# Designing a minibinder against a bacterial N-acetyltransferase domain protein

Target, a bacterial N-acetyltransferase domain-containing protein: MKTSPKQYIETPRLILRGWKEEDIPTFARLNKDDKAMEFFLNKLSYQETLDFYNRIQKEFSTNGYGLYAVEKKEDHMFIGYVGLHNITFDVDFAPAVEIGWRLLPEVWNQGYATEAASACLEYAKTTLGLKELYSFTSLPNKRSERVMQKIGMVKNKEFNHPLVSPGHPLRRHVLYKISLANI

Starting binder, 94 residues: RTPEEVLAENKKEFASGLAEIVSKVDDEESLKKMYRKARTLVQYYYLNGKLSKESILYLLYQAQKENPLTELRAKVVNMLIDLAKGNDMGGYGS

Predicted starting complex, target first:
Amino acid sequence: MKTSPKQYIETPRLILRGWKEEDIPTFARLNKDDKAMEFFLNKLSYQETLDFYNRIQKEFSTNGYGLYAVEKKEDHMFIGYVGLHNITFDVDFAPAVEIGWRLLPEVWNQGYATEAASACLEYAKTTLGLKELYSFTSLPNKRSERVMQKIGMVKNKEFNHPLVSPGHPLRRHVLYKISLANI
Amino acid sequence: RTPEEVLAENKKEFASGLAEIVSKVDDEESLKKMYRKARTLVQYYYLNGKLSKESILYLLYQAQKENPLTELRAKVVNMLIDLAKGNDMGGYGS
């Protein structure tokens, strides 16, 4: 018997839910897309997308939260992810929880990332009891930084991402922070 | 330098960095701190194409086998082996 994935968060236009296998082909397309991956170290192969999907499922199992699959209510289209992720790499603000997003380029500039991320902040506060969240992106990624600003996060500092080699154009990152008591 | 020489150098650098991190594990607090550093080292070498998953696993097994380890140091190496096997070496961005 086929079961529908859990719905975690609902917004006026979107459902943030658990993942299903039917999401994988579109997720693979997202992870190969030059525009969507412009500010990431590497595009993903199909197998790497499967590994990422399985990692996301395991993180939900372990933590009770994760990167939510984002579905449009209008046409039930999977458009990417918005959600929470534990920061595990070696930085002075870890351990901590980040909020992040990655949506298909064809749905950009319609306020979807802001809508989903704002709802995710409220869910993190009220349902998960989290006290603060971080977000970070490479300096050139102004689109993502603008979303951080729109959802009320405040610039904290810049840092060199320890997983990006010295001299790489994407090494320098900006860090934003939000206290969930203030929303 | 040849590709073979680059690979050999990457293996030596990884092994040296790993040994240094593991040598600092003396209690549960340092275990947590050093695991985060070691995880970052593993991910750095994998994500930047410096070492394959297979090479990383081989070097982790060599670290486990070639030197006597305290219980806590062996625990860190085992956690890294689990990381490498579980495909947790990918990074997230936003």
């Amino acid at each position: 018997m086929k079961t529908s994935p859990k719905q975690y968060i609902e917004t006026p236009r979107l459902i943030l839910r658990g993942w299903k296998e039917e999401d994988i082909p579109t997720f693979a397309r997202l992870n190969k897309d030059d525009k969507a991956m412009e500010f990431f170290l590497n595009k993903l192969s199909y197998q790497e997308t499967l590994d990422f999907y399985n990692r996301i499922q395991k993180e939900f199992s372990t933590n009770g939260y994760g990167l939510y699959a984002v579905e449009k209510k209008e046409d039930h289209m999977f458009i990417g992810y918005v959600g929470l992720h534990n920061i595990t790499f070696d930085v002075d603000f870890a351990p901590a929880v980040e909020i992040g997003w990655r949506l298909l380029p064809e749905v950009w500039n319609q306020g979807y990332a802001t809508e989903a991320a704002s709802a995710c902040l409220e869910y993190a506060k009220t349902t998960l009891g989290l006290k603060e969240l971080y977000s970070f992106t490479s300096l050139p990624n102004k689109r993502s930084e603008r979303v951080m600003q729109k959802i009320g996060m405040v610039k904290n500092k810049e840092f060199n991402h320890p997983l990006v080699s010295p001299g790489h154009p994407l090494r320098r990152h900006v860090l934003y922070k939000i206290s969930l008591a203030n929303i | 330098r040849t590709p073979e020489e680059v690979l050999a150098e990457n293996k030596k650098e990884f092994a040296s960095g790993l040994a240094e991190i593991v040598s600092k594990v003396d209690d549960e607090e340092s275990l947590k701190k050093m695991y985060r550093k070691a995880r970052t080292l593993v991910q750095y070498y994998y994500l930047n194409g410096k070492l394959s998953k297979e090479s990383i696993l081989y070097l982790l097994y060599q670290a486990q086998k070639e030197n006597p380890l305290t219980e806590l140091r062996a625990k860190v190496v085992n956690m890294l082996i689990d990381l490498a096997k579980g495909n947790d070496m990918g990074g997230y961005g936003s």

The site has two main parts. The binder's second helix lies against target loops carrying Thr88, Asp90 and Leu163. The binder's C-terminal tail runs past a target helix bearing Asp51, Arg55, Lys58 and Glu59, and on toward a set of strands.

All structures here are modeled, so read every effect on binding as a prediction. Replacements always refer to binder residues, and each design is made from and compared with the parent sequence, the best so far.

## Design 1

Is Lys37Arg/Leu47Tyr/Asn48Tyr predicted to bind the target more strongly?

Result: No, it appears to bind far more weakly, and no reliable pose emerges. In the parent sequence, Lys37 forms a salt bridge with target Asp90, while Leu47 and Asn48 engage target Leu163. Two bulky tyrosines may crowd that loop, but no single replacement can be blamed.

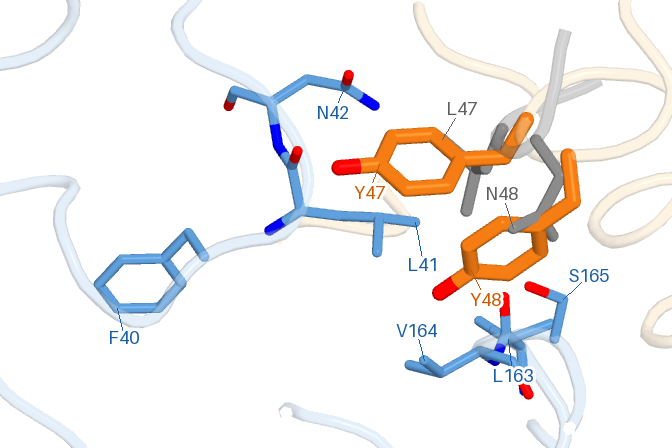
Leu47Tyr and Asn48Tyr laid onto the parent pose near target Asn42 and Leu163, with old side chains gray, new ones orange and target residues blue. In every panel, a dashed line is a polar contact in that particular model; only those that persist from model to model count as bonds in the text.

## Design 2

What happens to predicted affinity when Asp88Glu is introduced?

Result: Affinity rises. Asp88 only grazes target Arg55, whereas Glu88 rests against target Arg55 and Lys58 and forms a salt bridge with the lysine. The extra methylene probably brings the same negative charge within reach of a partner. This design becomes the parent sequence.

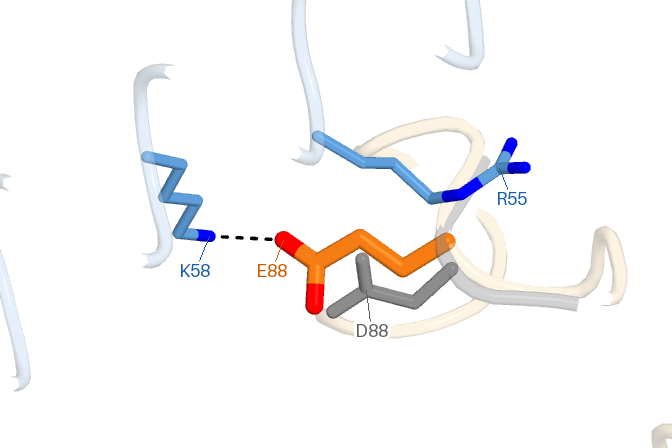
Asp88Glu with target Arg55 and Lys58.

## Design 3

Is Gly91Gln/Gly93Thr predicted to be better, worse or tied?

Result: Better. The glycines only brush target Arg55 and Phe40, respectively. Gln91 hydrogen-bonds to the backbone of target Asn42, touches target Leu44 and bonds to target Arg55 through its own backbone. Thr93 sits against target Phe40. Adding side chains plausibly fills empty space and steadies the tail, though the credit cannot be divided. Both join the parent sequence.

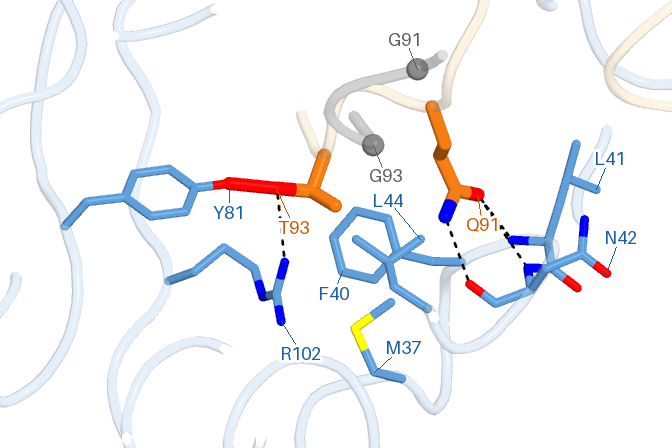
Gly91Gln and Gly93Thr with target Phe40, Asn42 and Leu44.

## Design 4

Can Lys37Pro/Glu88Arg/Gln91Asp out-bind the parent sequence in the model?

Result: No, it falls far short. The salt bridges to target Asp90 and Lys58 both disappear. Asp91 trades the glutamine's hydrogen bonds for one to target His85 and sits near the like charge of target Glu59. Proline may also distort the binder's helix.

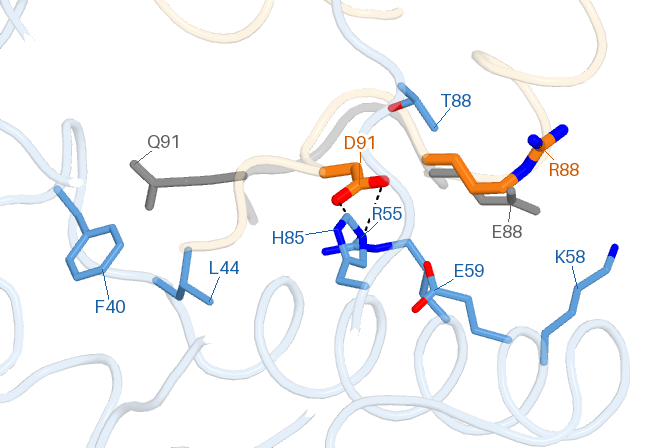
Gln91Asp and Glu88Arg with target Arg55, Lys58, Glu59 and His85.

## Design 5

Is predicted binding enhanced by Lys37Ala/Leu47His?

Result: No, greatly diminished, with no dependable placement of the binder. Alanine cannot keep the salt bridge to target Asp90, and polar histidine may suit target Leu163 less well than leucine does. Either could matter.

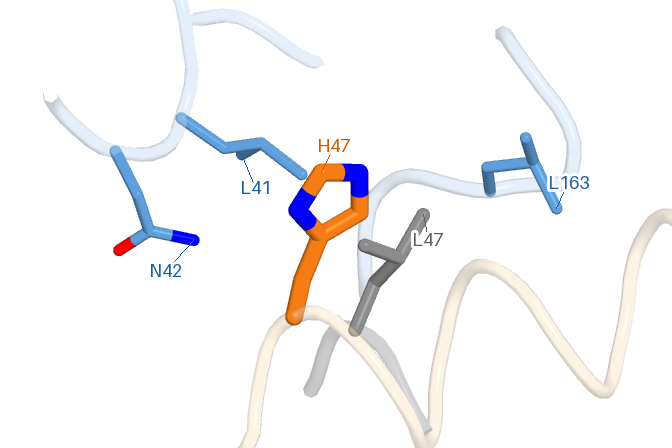
Leu47His laid onto the parent pose beside target Leu41, Asn42 and Leu163.

## Design 6

Is Tyr46Phe expected to be affinity-enhancing, affinity-reducing or affinity-neutral?

Result: Affinity-neutral. Neither ring makes a lasting target contact, so the hydroxyl seems dispensable. Binder Glu88 stops resting against target Lys58, with no evident cost. The parent sequence stays.

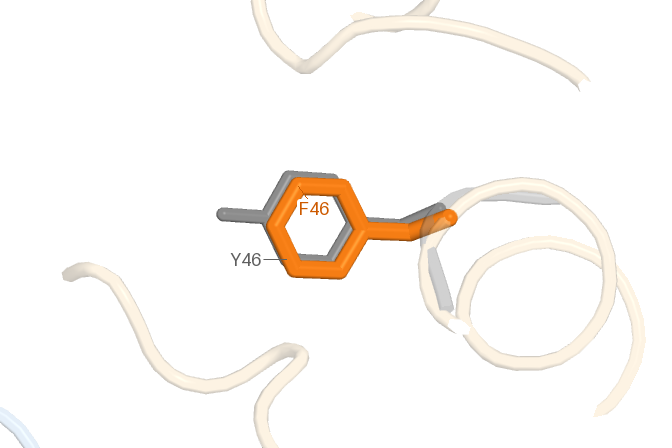
Tyr46Phe, with no target residue close enough to draw.

## Design 7

Is Tyr44Val/Leu47Gln/Asn87His predicted to bind more strongly?

Result: No, it appears to bind much more weakly, and its pose is uncertain. In the parent sequence, Tyr44 covers target Leu163 and Ser165, Leu47 also meets target Leu163, and Asn87 lies against target Asp51. A smaller residue at 44 and a polar one at 47 may weaken the hydrophobic patch, although His87 could contribute.

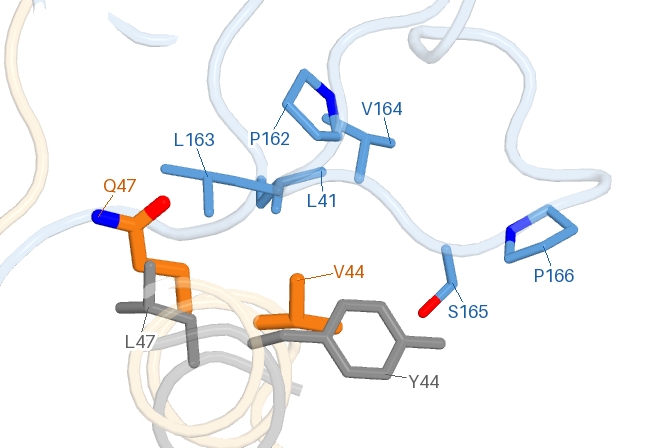
Tyr44Val and Leu47Gln by the target loop from Pro162 to Pro166.

## Design 8

What happens to modeled affinity with Tyr44Leu/Leu47Asp/Glu88His?

Result: Affinity falls sharply, and the model finds no convincing pose. The design removes an aromatic ring and introduces a charge where the parent sequence meets nonpolar target Leu163. It also gives up the acid that pairs with target Lys58. All three are plausible costs.

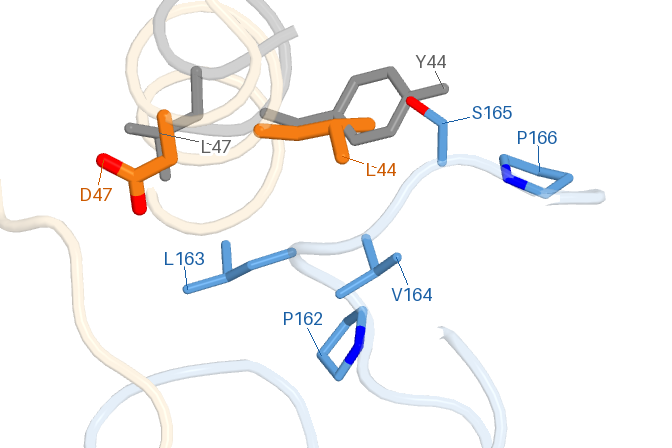
Tyr44Leu and Leu47Asp near target Leu163 and Ser165.

## Design 9

Does Arg36Asn/Ser94Pro come out better, worse or tied in prediction?

Result: Much worse. The long Arg36 side chain spans target Thr88, Phe89, Asp90 and Ala94, while the shorter asparagine scarcely reaches target Thr88. Pro94 contacts target Phe40 but lacks the serine's hydrogen bond to target Glu98. Both parts of the interface lose contacts, so either may be responsible.

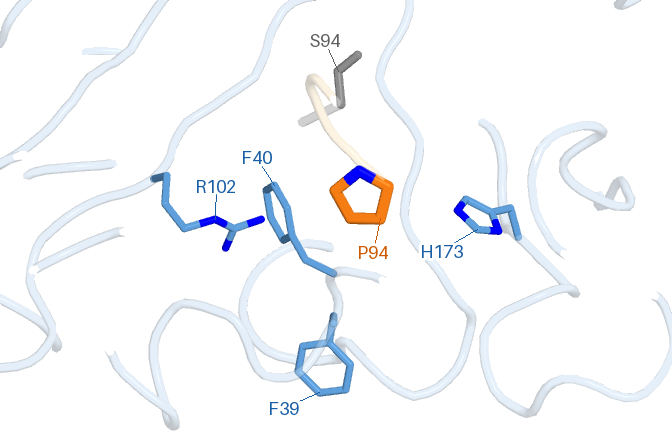
Ser94Pro near target Phe40 and Arg102, with the old binder laid onto the new pose.

## Design 10

Is Lys37Tyr/Asn48Tyr/Thr93Tyr expected to out-bind the parent sequence?

Result: No, it falls far short and has no trustworthy pose. Tyrosines displace the lysine paired with target Asp90, the asparagine bonded to the backbone of target Leu163, and the threonine against target Phe40. Lost polar pairing and excess bulk are both possible causes.

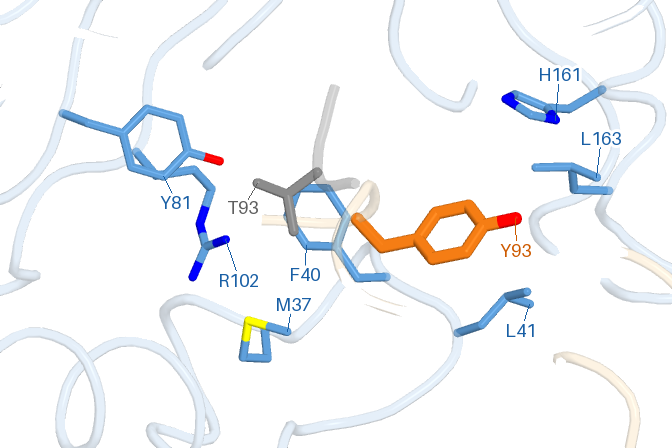
Thr93Tyr laid onto the parent pose among target Met37, Phe40, Tyr81 and Arg102.

## Design 11

Does Lys50Leu enhance predicted binding?

Result: No, it is essentially unaltered. Neither side chain at this loop position holds a target contact, which probably explains the tolerance. Binder Thr93 picks up a contact with target Tyr81, to no clear benefit. The replacement is not kept.

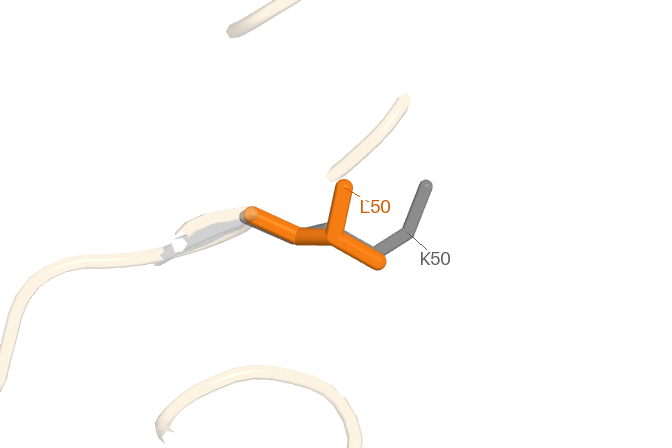
Lys50Leu, with no target residue near enough to show.

## Design 12

Is Tyr44Arg/Ser94Leu modeled as affinity-enhancing, affinity-reducing or affinity-neutral?

Result: Affinity-reducing. Arg44 still touches target Leu163 and bonds to the backbone of target Pro162, while binder Asn48 takes over contact with target Ser165. However, Leu94 loses the hydrogen bond to target Glu98 and only skims target Phe40 and Thr137. Binder Glu88 also lies less closely against target Lys58. The new bonds apparently do not offset the losses.

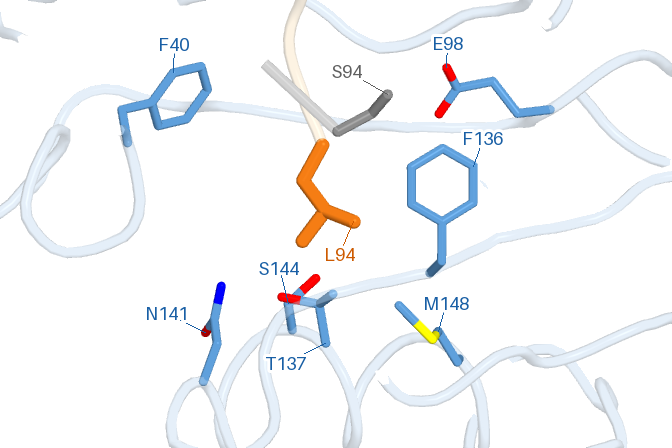
Ser94Leu with target Phe40, Glu98 and Thr137.

## Design 13

Is Tyr44Lys/Glu88Asp/Gln91Gly predicted to bind more strongly?

Result: No, it appears to bind more weakly, and in a different pose. Lys44 makes no lasting target contact. Asp88 gives up the salt bridge to target Lys58 and bonds to target His85, close to negatively charged target Glu59. Gly91 swaps the glutamine's contacts for a backbone bond to target Glu98. The shift makes individual effects hard to separate.

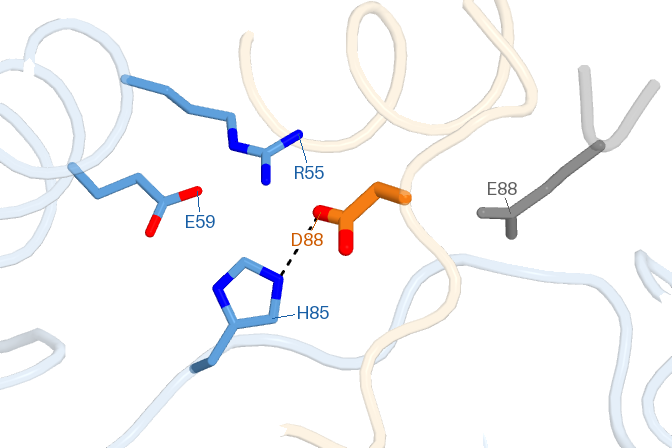
Glu88Asp with target Arg55, Glu59 and His85, the old binder laid onto the new pose.

## Design 14

What happens to computed affinity when Gly90Ser/Gln91Pro is introduced?

Result: Affinity falls steeply. Ser90 gains a backbone bond to target Arg55, and binder residues 87 and 88 add hydrogen bonds too. Yet Pro91 touches target Leu163 in place of the glutamine's partners, target Asn42, Leu44 and Arg55, and binder Glu88 loosens against target Lys58. Replacing flexible glycine and adding rigid proline may bend the tail unfavorably.

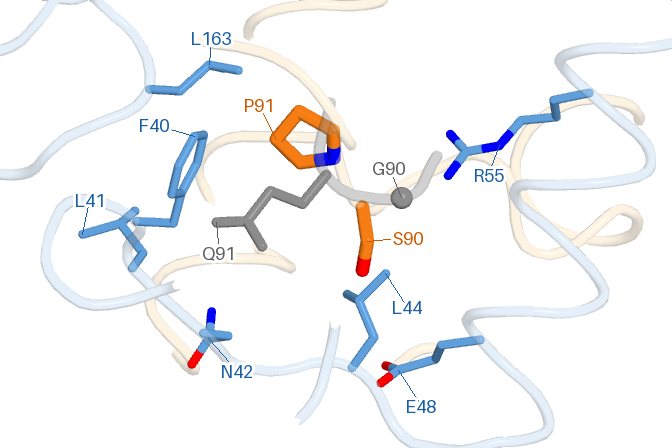
Gln91Pro and Gly90Ser with target Asn42, Leu44, Arg55 and Leu163.

## Design 15

Is the prediction for Asn87Asp better, worse or a tie?

Result: Worse. Residue 87 keeps its backbone bond to target Arg55 and still lies against target Asp51, but now two negative charges meet. Since the side chains are nearly the same shape, repulsion is the likely cause. Binder Glu88 also loses some contact with target Lys58.

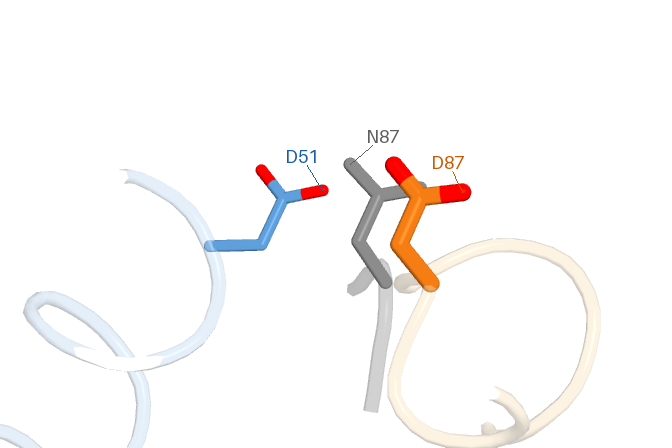
Asn87Asp beside target Asp51.

## Design 16

Can Glu88Asp/Gln91Pro/Thr93Gly out-bind the parent sequence in the model?

Result: No, it falls far short. Asp88 loses the salt bridge to target Lys58, Pro91 keeps target Leu44 but neither of the glutamine's hydrogen bonds, and Gly93 hardly meets target Phe40. Together these probably loosen the tail's hold.

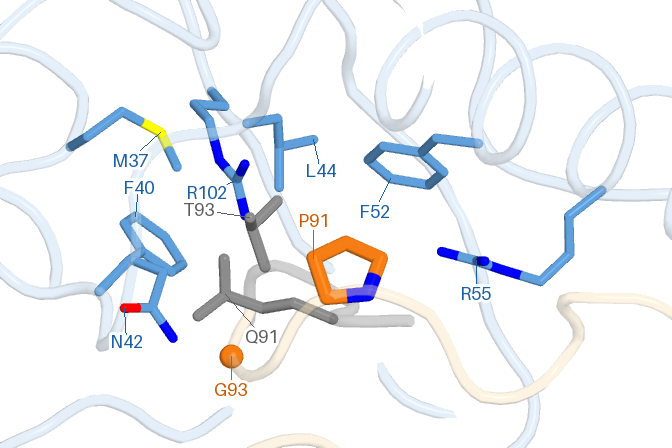
Gln91Pro and Thr93Gly with target Phe40, Asn42, Leu44 and Arg55.

## Design 17

Is predicted binding enhanced by Val42Ala/Met79Lys/Gly86Asn?

Result: Yes, enhanced. Binder positions 42 and 79 make no lasting target contact before or after, and Asn86 only brushes target Lys58. These contacts do not explain the gain. All three replacements are kept.

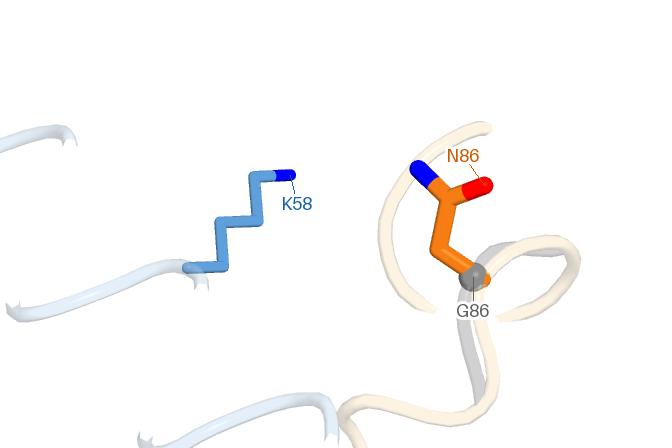
Gly86Asn near target Lys58.

## What this target wants from a binder

Design 17 is the best overall, with a confidently modeled interface and predicted binding far better than at the start. It carries Val42Ala/Met79Lys/Gly86Asn/Asp88Glu/Gly91Gln/Gly93Thr.

Final binder: RTPEEVLAENKKEFASGLAEIVSKVDDEESLKKMYRKARTLAQYYYLNGKLSKESILYLLYQAQKENPLTELRAKVVNKLIDLAKNNEMGQYTS

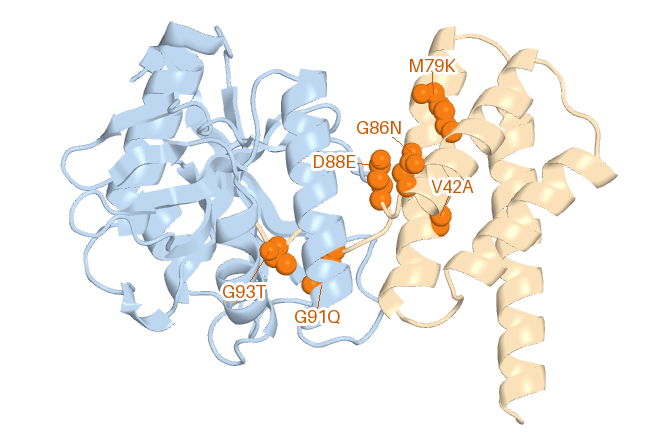
The final complex, with the target pale blue, the binder pale orange and side chains that differ from the start as orange spheres.

On the binder's helix, the predictions favor the original contacts: long Arg36 across the target's Thr88 loop, positive Lys37 at target Asp90, aromatic Tyr44 and nonpolar Leu47 around target Leu163, and Asn48 bonded to that leucine's backbone. These were only replaced in combinations, so their separate importance is uncertain. Binder Thr40, never varied, bonds to the backbone of target Asp90.

In the binder's tail, the predictions favor neutral Asn87 beside target Asp51 and an acid at 88 long enough to reach target Lys58. Polar side chains suit the last four positions. In the final model, Gln91 bonds to the backbone of target Leu41 and Asn42, Thr93 to target Tyr81 and Arg102, and Ser94 to target Glu98. The untested Tyr92 lies against target Phe52 and His85 and bonds to target Arg55 and Glu59.

The predictions argue against an acid beside target Asp51 or Glu59. From combined replacements, they also caution against proline at binder 37, 91 or 94, and against bulky or polar substitutes for Leu47.